User: What surface does this antibody Fv cover on its target, a peptidase inhibitor I78 family protein?

Target sequence: MTNKEILLALQHLIGTRYVPTVKAYITELTGRTRVVGPLDASDRMLDPNRIRIAADDADLITAFSFA

Starting Fv: VH: QVQLVQSGAEVKKPGSSVKVSCKASGGIFSKYTISWVRQAPGQGLEWMGGIIPIIDTANYAQKFQGRVTITADESTSTAYMELSSLRSEDTAVYYCARALPRGLGNYFDYWGRGTLVTVSS VL: DIQMTQSPSTLSASVGDRVTITCRASEGISNRVAWYQQKPGKAPKLLIYKASTLQSGVPSRFSGSRSGTEFTLTISSLQPDDFATYYCQQTLTPYATFGGGTKVEIK

A model of the two together, with the target as the first chain:
């Protein structure tokens, strides 16, 4: 799956509450093993295959990115 | 064996609500998605919504947003679909269907037999 | 919003014919397509997933293929049991989008 196809596959999560099981669910859907939650520590190295989850102050998922 | 057993046929008046149940047996209920797909007489398949128990999230087709509520009770392995403000065009067979667990995509390997809901005055 | 355009809507065929049904996705969806068979009064039955993988118990005369965003279900030699309606579905997202269906009728 391309990063564009992954964004489509994850669109149903936008506006839903982040829970830690979301990372495992994303891995199941996409096959990507490196998934970083909104509160997770991560290195600053560029990784175009790593999925980053952004959430707002209410823990609602706002976006996904690749880095 | 995986089975999806749906509640029986219903006859409803316009403006009322219907709640259809779908009991799953076999497999681990929380590892798969349950969706609801309807089919009006002589028409194609129409996805209404689904529930993803592992992340406690329900998603709905825009056409049904505000009229449909999909829930699950993990202790009884039962999903429910409630459709409100019924109209005659809601007359259809309502199917529940299971998406395969783990990384296989969002295709439906098991279907219930369907529940006929008839809306007439 | 991923649309699945299925053609033809109706197809007349004889036993032994090679039958081809096509679906086109409105955008790139990888190989994430399923095909279903439905007979009157019955629930749909999964035939193919991931564009070309046969579900267990499905006869080998059924096959699926992909070219870009165009997906094809083929029945190599139609049997009496194959007169039914066929649906494609995009499986990339949980918002299941079905094609309009193809009714395969006896000629």

Model: It covers a mostly helical face, with Glu5, Leu8, Ala9 and His12 along one stretch and Thr21, Val22, Tyr25 and Glu28 along another, plus the loop residues Met1 and Thr16. VL mainly meets the first stretch and VH the second. Binder residues are labelled VH or VL and numbered sequentially along each chain; unlabelled residues are the target's. Every structure is computed, and each outcome reflects a model's assessment of the interface, with nothing measured in a lab.

User: VL Pro94, in CDR-L3, rests against His12. What does VL P94I do?

Model: This variant is expected to be a stronger binder and becomes the parent sequence. VL Ile94 still meets His12, while VH Thr57 leaves Thr16. A branched hydrocarbon may cover the imidazole ring better, or removing proline may free the backbone.

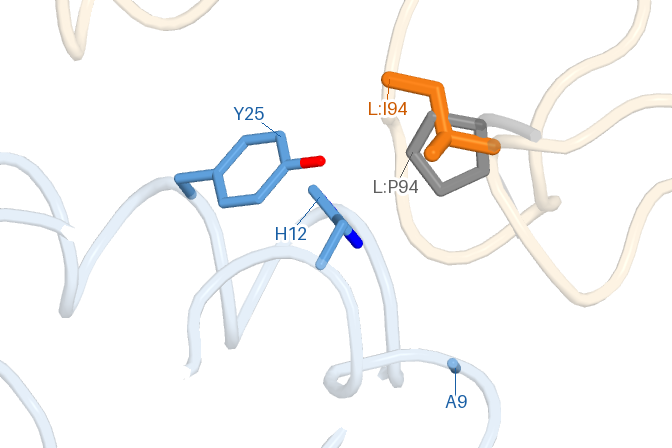
VL P94I near target Ala9, His12 and Tyr25, with the old side chain gray, the new one orange and target residues blue. Throughout, dashed lines are the polar contacts of just the one model drawn; the text goes by what most predictions agree on, which may be fewer bonds.

User: What about VH I55Y + VL L92Y?

Model: VH Ile55, in CDR-H2, lies against Thr21, Val22 and Tyr25, and VL Leu92 against Met1, Glu5, Leu8 and Ala9. A much weaker binder is expected, so the parent stays. The model cannot place this variant reliably. Either tyrosine could be too bulky for a spot that suits an aliphatic side chain.

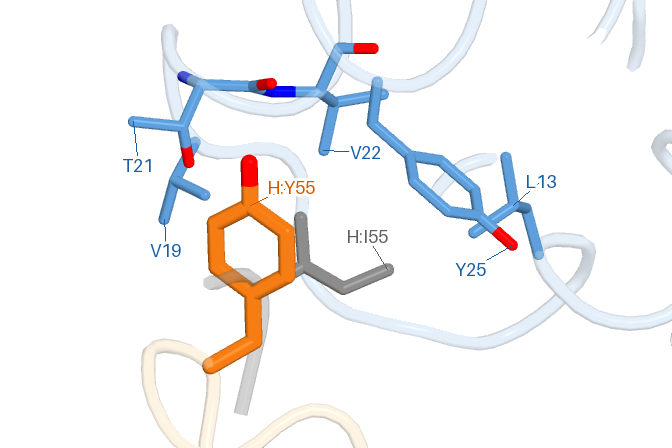
VH I55Y, laid onto the earlier design's pose, near target Leu13, Val19, Thr21, Val22 and Tyr25.

User: And VH I52F + VL G28K?

Model: VH Ile52 touches Tyr25, and VL Gly28, in CDR-L1, grazes Glu5 and Leu8. The pair is expected to give a much weaker binder and is dropped. With no trustworthy binding mode, the cause is uncertain: phenylalanine may crowd Tyr25, or the light-chain loop may need glycine's flexibility.

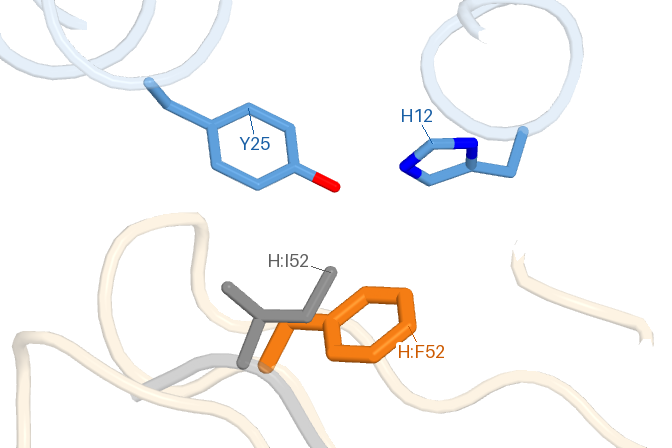
VH I52F beside target His12 and Tyr25.

User: How does VH I54L + VL S30W fare?

Model: VH Ile54 contacts Thr21 and hydrogen-bonds to it through the backbone. VL Ser30 makes a backbone hydrogen bond to Glu5 and touches Met1. The variant is expected to be a far weaker binder and is discarded. Its placement is unreliable too. Tryptophan is the more drastic change, but leucine's different branching could also matter.

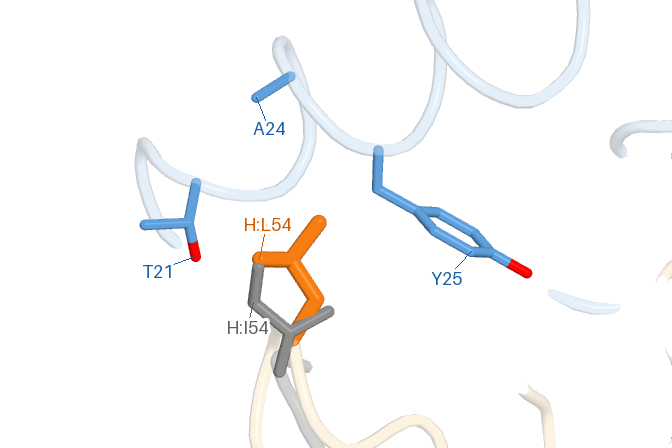
VH I54L near target Thr21, Ala24 and Tyr25.

User: VL Gly28 skims Glu5 and Leu8, and VL Tyr95 leans on His12. What happens with VL G28N + VL Y95D?

Model: The parent stays, because this variant is expected to be a weaker binder. VL Asn28 only brushes Glu5, and VL Asp95 has no lasting target contact. Losing an aromatic partner for His12 is a plausible cost, though the asparagine may contribute.

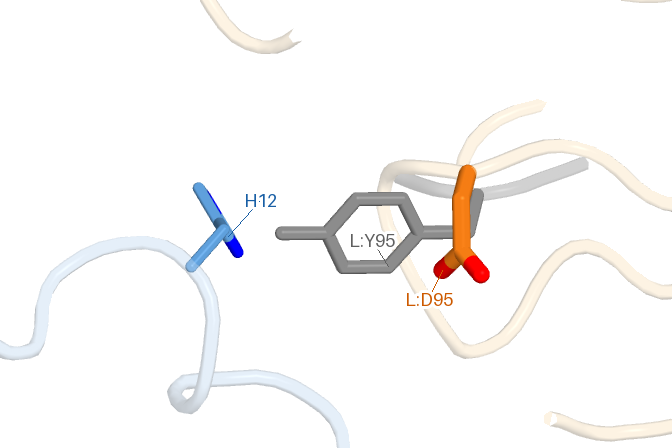
VL Y95D beside target His12.

User: What comes of VH N59V + VH L104R?

Model: VH Asn59 touches His12, while VH Leu104, in CDR-H3, just reaches Glu28 and Leu29. A stronger binder is expected, and both substitutions enter the parent. VH Val59 keeps the His12 contact and VH Arg104 reaches Gly31. VH Ile55 gains Val19 and VH Thr57 regains Thr16, although VH Gly103 loses its backbone hydrogen bond to Glu28. Valine may suit the ring's face, and arginine the polar end of the helix, but their shares cannot be separated.

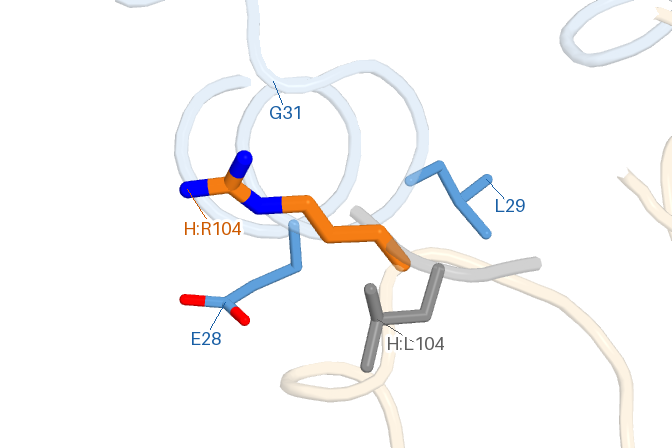
VH L104R near target Glu28, Leu29 and Gly31.

User: VH Pro101 sits against Glu28, and VL Thr93 against Leu8. How about VH P101L + VL T93I?

Model: That is expected to be a weaker binder, so it is set aside. VH Leu101 touches Tyr25 and Glu28, and VL Ile93 meets Ala9, His12 and Leu29. However, the Fv shifts, and CDR-H2 loses contacts with Val19, Thr16 and His12. The new contacts seem to come at the expense of the overall fit.

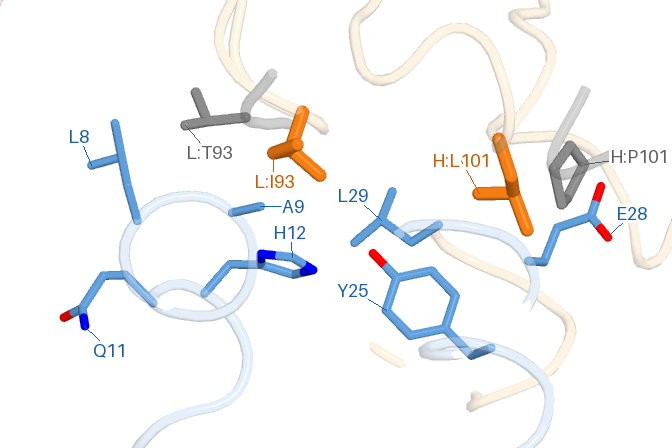
VL T93I and VH P101L among target Leu8, Ala9, Gln11, His12, Tyr25, Glu28 and Leu29.

User: What is predicted for VL G28Y + VL S30I?

Model: VL Gly28 lightly touches Glu5 and Leu8, and the VL Ser30 backbone bonds to Glu5. A far weaker binder is expected, leaving the parent unchanged. VL Tyr28 hardly reaches Glu5, and VL Ile30 touches it without the hydrogen bond. VL Arg32 and VL Leu92 both lose Met1. Bulk in CDR-L1 may unseat this edge, despite a salt bridge gained between VH Arg102 and Glu28.

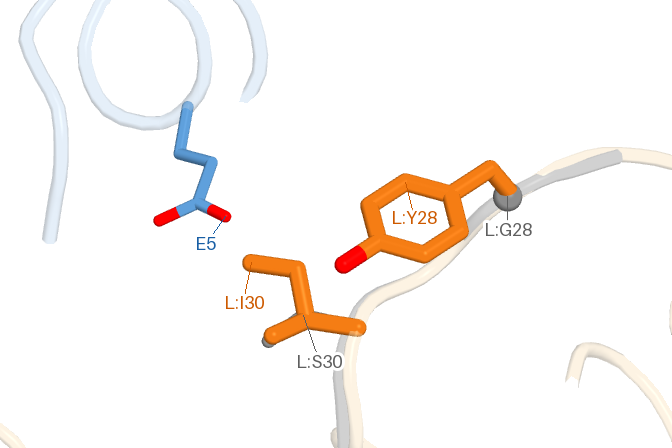
VL S30I and VL G28Y near target Glu5, with the old binder laid onto the new pose.

User: VL Glu27 grazes Leu8, and VL Ile94 lies against His12. What does VL E27M + VL I94L change?

Model: It is expected to be a comparable binder, and the parent is kept. VL Met27 remains at the fringe of Leu8, and VL Leu94 maintains the His12 contact. That position appears to accept either branched hydrocarbon.

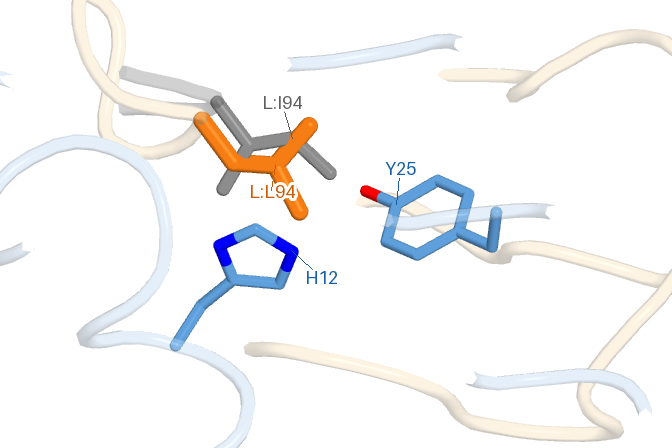
VL I94L beside target His12 and Tyr25.

User: And VH N106F + VL R32Y?

Model: VH Asn106 only skims Leu29, and VL Arg32 touches Met1. The variant is expected to be a stronger binder and takes over as parent. VH Phe106 settles against Leu29, as does VH Pro101, and VL Tyr32 keeps Met1, though VL Ser30 loses its bond to Glu5. Aromatic rings plausibly suit these nonpolar partners better than an amide and a charged group, but neither substitution is tested alone.

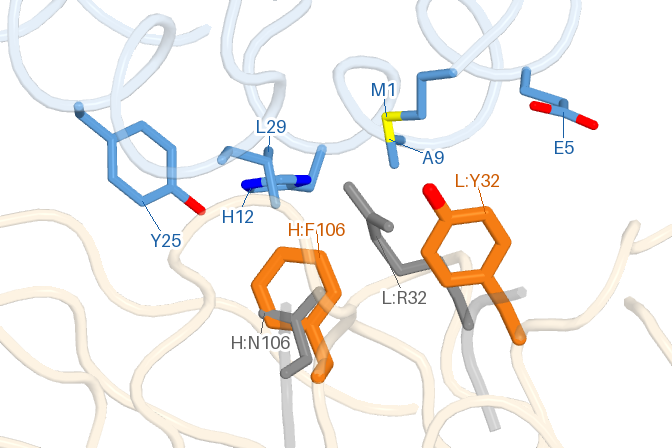
VH N106F and VL R32Y among target Met1, Glu5, Ala9, His12, Tyr25 and Leu29.

User: What about VH G103Y + VH Y107H?

Model: VH Gly103 shares a backbone hydrogen bond with Glu28 in the current parent, while VH Tyr107 has no persistent target contact. A stronger binder is expected, and both substitutions are carried forward. Neither new residue holds on to the target, so direct contacts do not explain the gain. VH Pro101 picks up Glu28 and VH Arg104 picks up Thr30, perhaps because CDR-H3 changes shape.

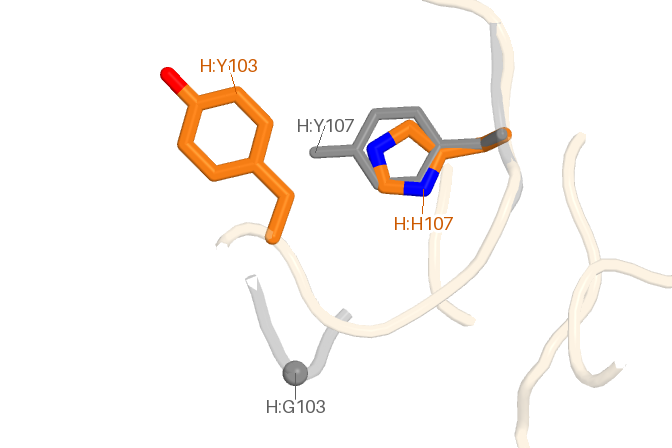
VH G103Y and VH Y107H, with the old binder laid onto the new pose and no target residue close enough to draw.

User: VH Arg102 now only brushes Glu28. Does VH R102K matter?

Model: The variant is expected to be about as strong a binder as the parent, which stays. VH Lys102 makes fuller contact with Glu28, yet either positive side chain seems adequate beside this acidic residue.

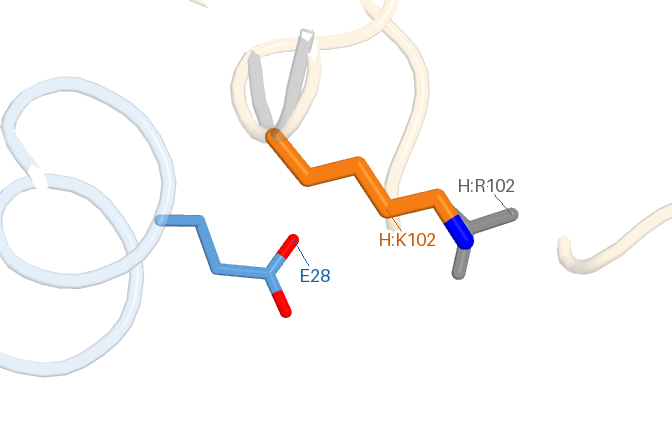
VH R102K beside target Glu28.

User: How does VH I52T + VH R104N compare?

Model: VH Ile52 rests against Tyr25, and VH Arg104 hydrogen-bonds to the Glu28 backbone and touches Thr30. This is expected to be a weaker binder and is not adopted. VH Thr52 still meets Tyr25, but VH Asn104 loses hold of the target, and CDR-H2 gives up contacts with Thr16, Val19 and Thr21. Asparagine is probably too short, and threonine may support its loop less well.

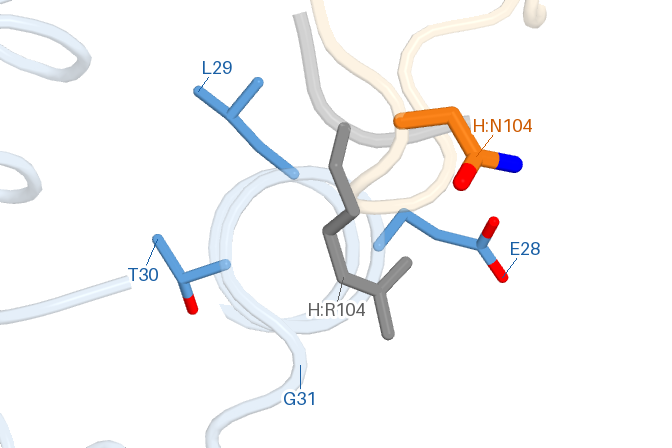
VH R104N near target Glu28, Leu29, Thr30 and Gly31.

User: VH Ile52 contacts Tyr25, and VH Phe106 contacts Leu29. What happens with VH I52Y + VH F106W?

Model: Expect a much weaker binder; the parent stands. VH Trp106 spans Tyr25 and Leu29, but VH Tyr52 has no stable contact, and VH Ile54 loses Thr21, hydrogen bond included. Larger rings around Tyr25 may push CDR-H2 away.

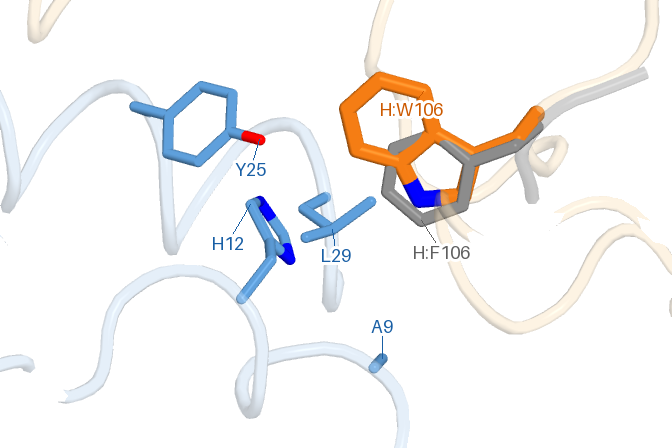
VH F106W near target Ala9, His12, Tyr25 and Leu29.

User: And VH R104L + VH F106Y?

Model: VH Arg104 engages the Glu28 backbone and Thr30, while VH Phe106 covers Leu29. The variant is expected to be a far weaker binder and is left behind. VH Tyr106 keeps Leu29 and adds a hydrogen bond to Tyr25, but VH Leu104 no longer holds the target and VH Pro101 loses Glu28. Leucine's side chain cannot donate a hydrogen bond, a likely cost, and the added hydroxyl may also fit poorly.

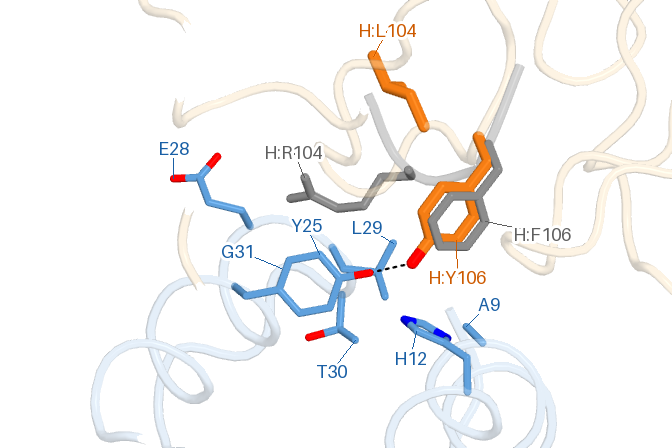
VH F106Y and VH R104L among target Ala9, His12, Tyr25, Glu28, Leu29, Thr30 and Gly31.

User: What does VH I55M + VH G105I do?

Model: VH Ile55 nestles among Val19, Thr21, Val22 and Tyr25, and VH Gly105 grazes Leu29. A much weaker binder is expected, so neither substitution is kept. VH Met55 trades Thr21 for Leu13, and VH Ile105 makes no consistent contact. These small differences hardly explain the drop; replacing glycine may strain CDR-H3.

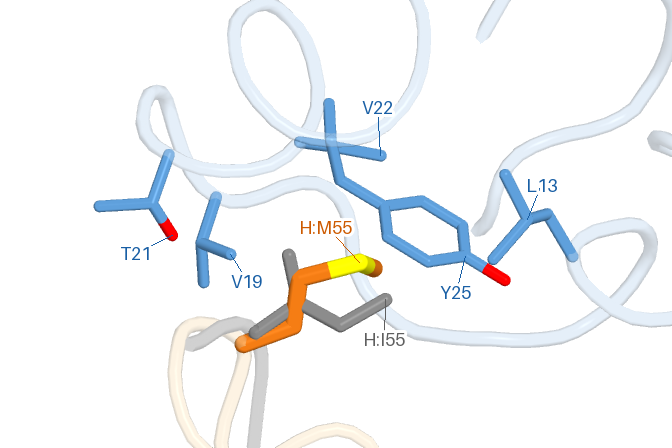
VH I55M among target Leu13, Val19, Thr21, Val22 and Tyr25.

User: VL Ile94 still lies against His12. What about VL I94P?

Model: Restoring proline is expected to give a far weaker binder, so isoleucine stays. VL Pro94 touches His12 too, so the mere presence of that contact explains little. Closeness of fit or backbone freedom may be the difference. Both single substitutions here favor isoleucine over proline, in different backgrounds.

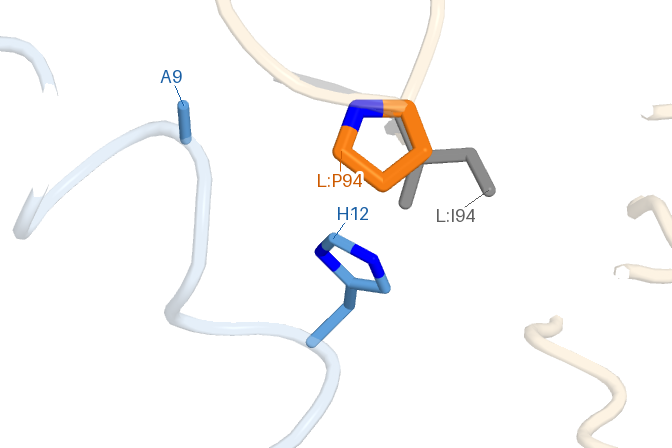
VL I94P beside target Ala9 and His12.

User: Which design comes out best, and what does this target want?

Model: The best carries VH N59V + VH G103Y + VH L104R + VH N106F + VH Y107H + VL R32Y + VL P94I. It is expected to be a much stronger binder than the start, and its interface is modelled with confidence.

Final Fv: VH: QVQLVQSGAEVKKPGSSVKVSCKASGGIFSKYTISWVRQAPGQGLEWMGGIIPIIDTAVYAQKFQGRVTITADESTSTAYMELSSLRSEDTAVYYCARALPRYRGFHFDYWGRGTLVTVSS VL: DIQMTQSPSTLSASVGDRVTITCRASEGISNYVAWYQQKPGKAPKLLIYKASTLQSGVPSRFSGSRSGTEFTLTISSLQPDDFATYYCQQTLTIYATFGGGTKVEIK

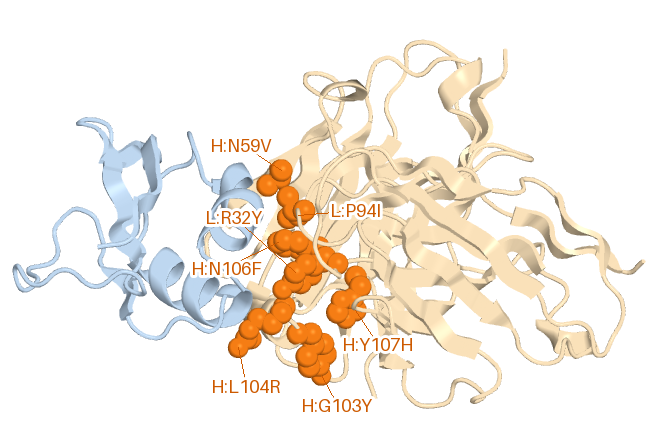
The whole final complex, with the target pale blue, the binder pale orange and side chains that differ from the start as orange spheres.

The predictions favor nonpolar cover for His12, from VH Val59, aromatic VL Tyr95 and a branched hydrocarbon at VL position 94, the best-isolated preference. They favor keeping VH Ile52, VH Ile54 and VH Ile55 against the patch formed by Val19, Thr21, Val22 and Tyr25. Around Glu28, Leu29 and Thr30, they favor compact VH Pro101, the long hydrogen-bond donor VH Arg104 and the plain ring of VH Phe106. At the other edge, VL Tyr32 covers Met1, small VL Ser30 bonds to Glu5, and VL Leu92 and VL Thr93 meet Leu8.

They disfavor proline at VL position 94. With less certainty, because the substitutions come in pairs, they also disfavor aromatics at VH positions 52 and 55, bulk at VL positions 28 and 30, shorter side chains at VH position 104, and replacing VH Gly105 or VL Tyr95.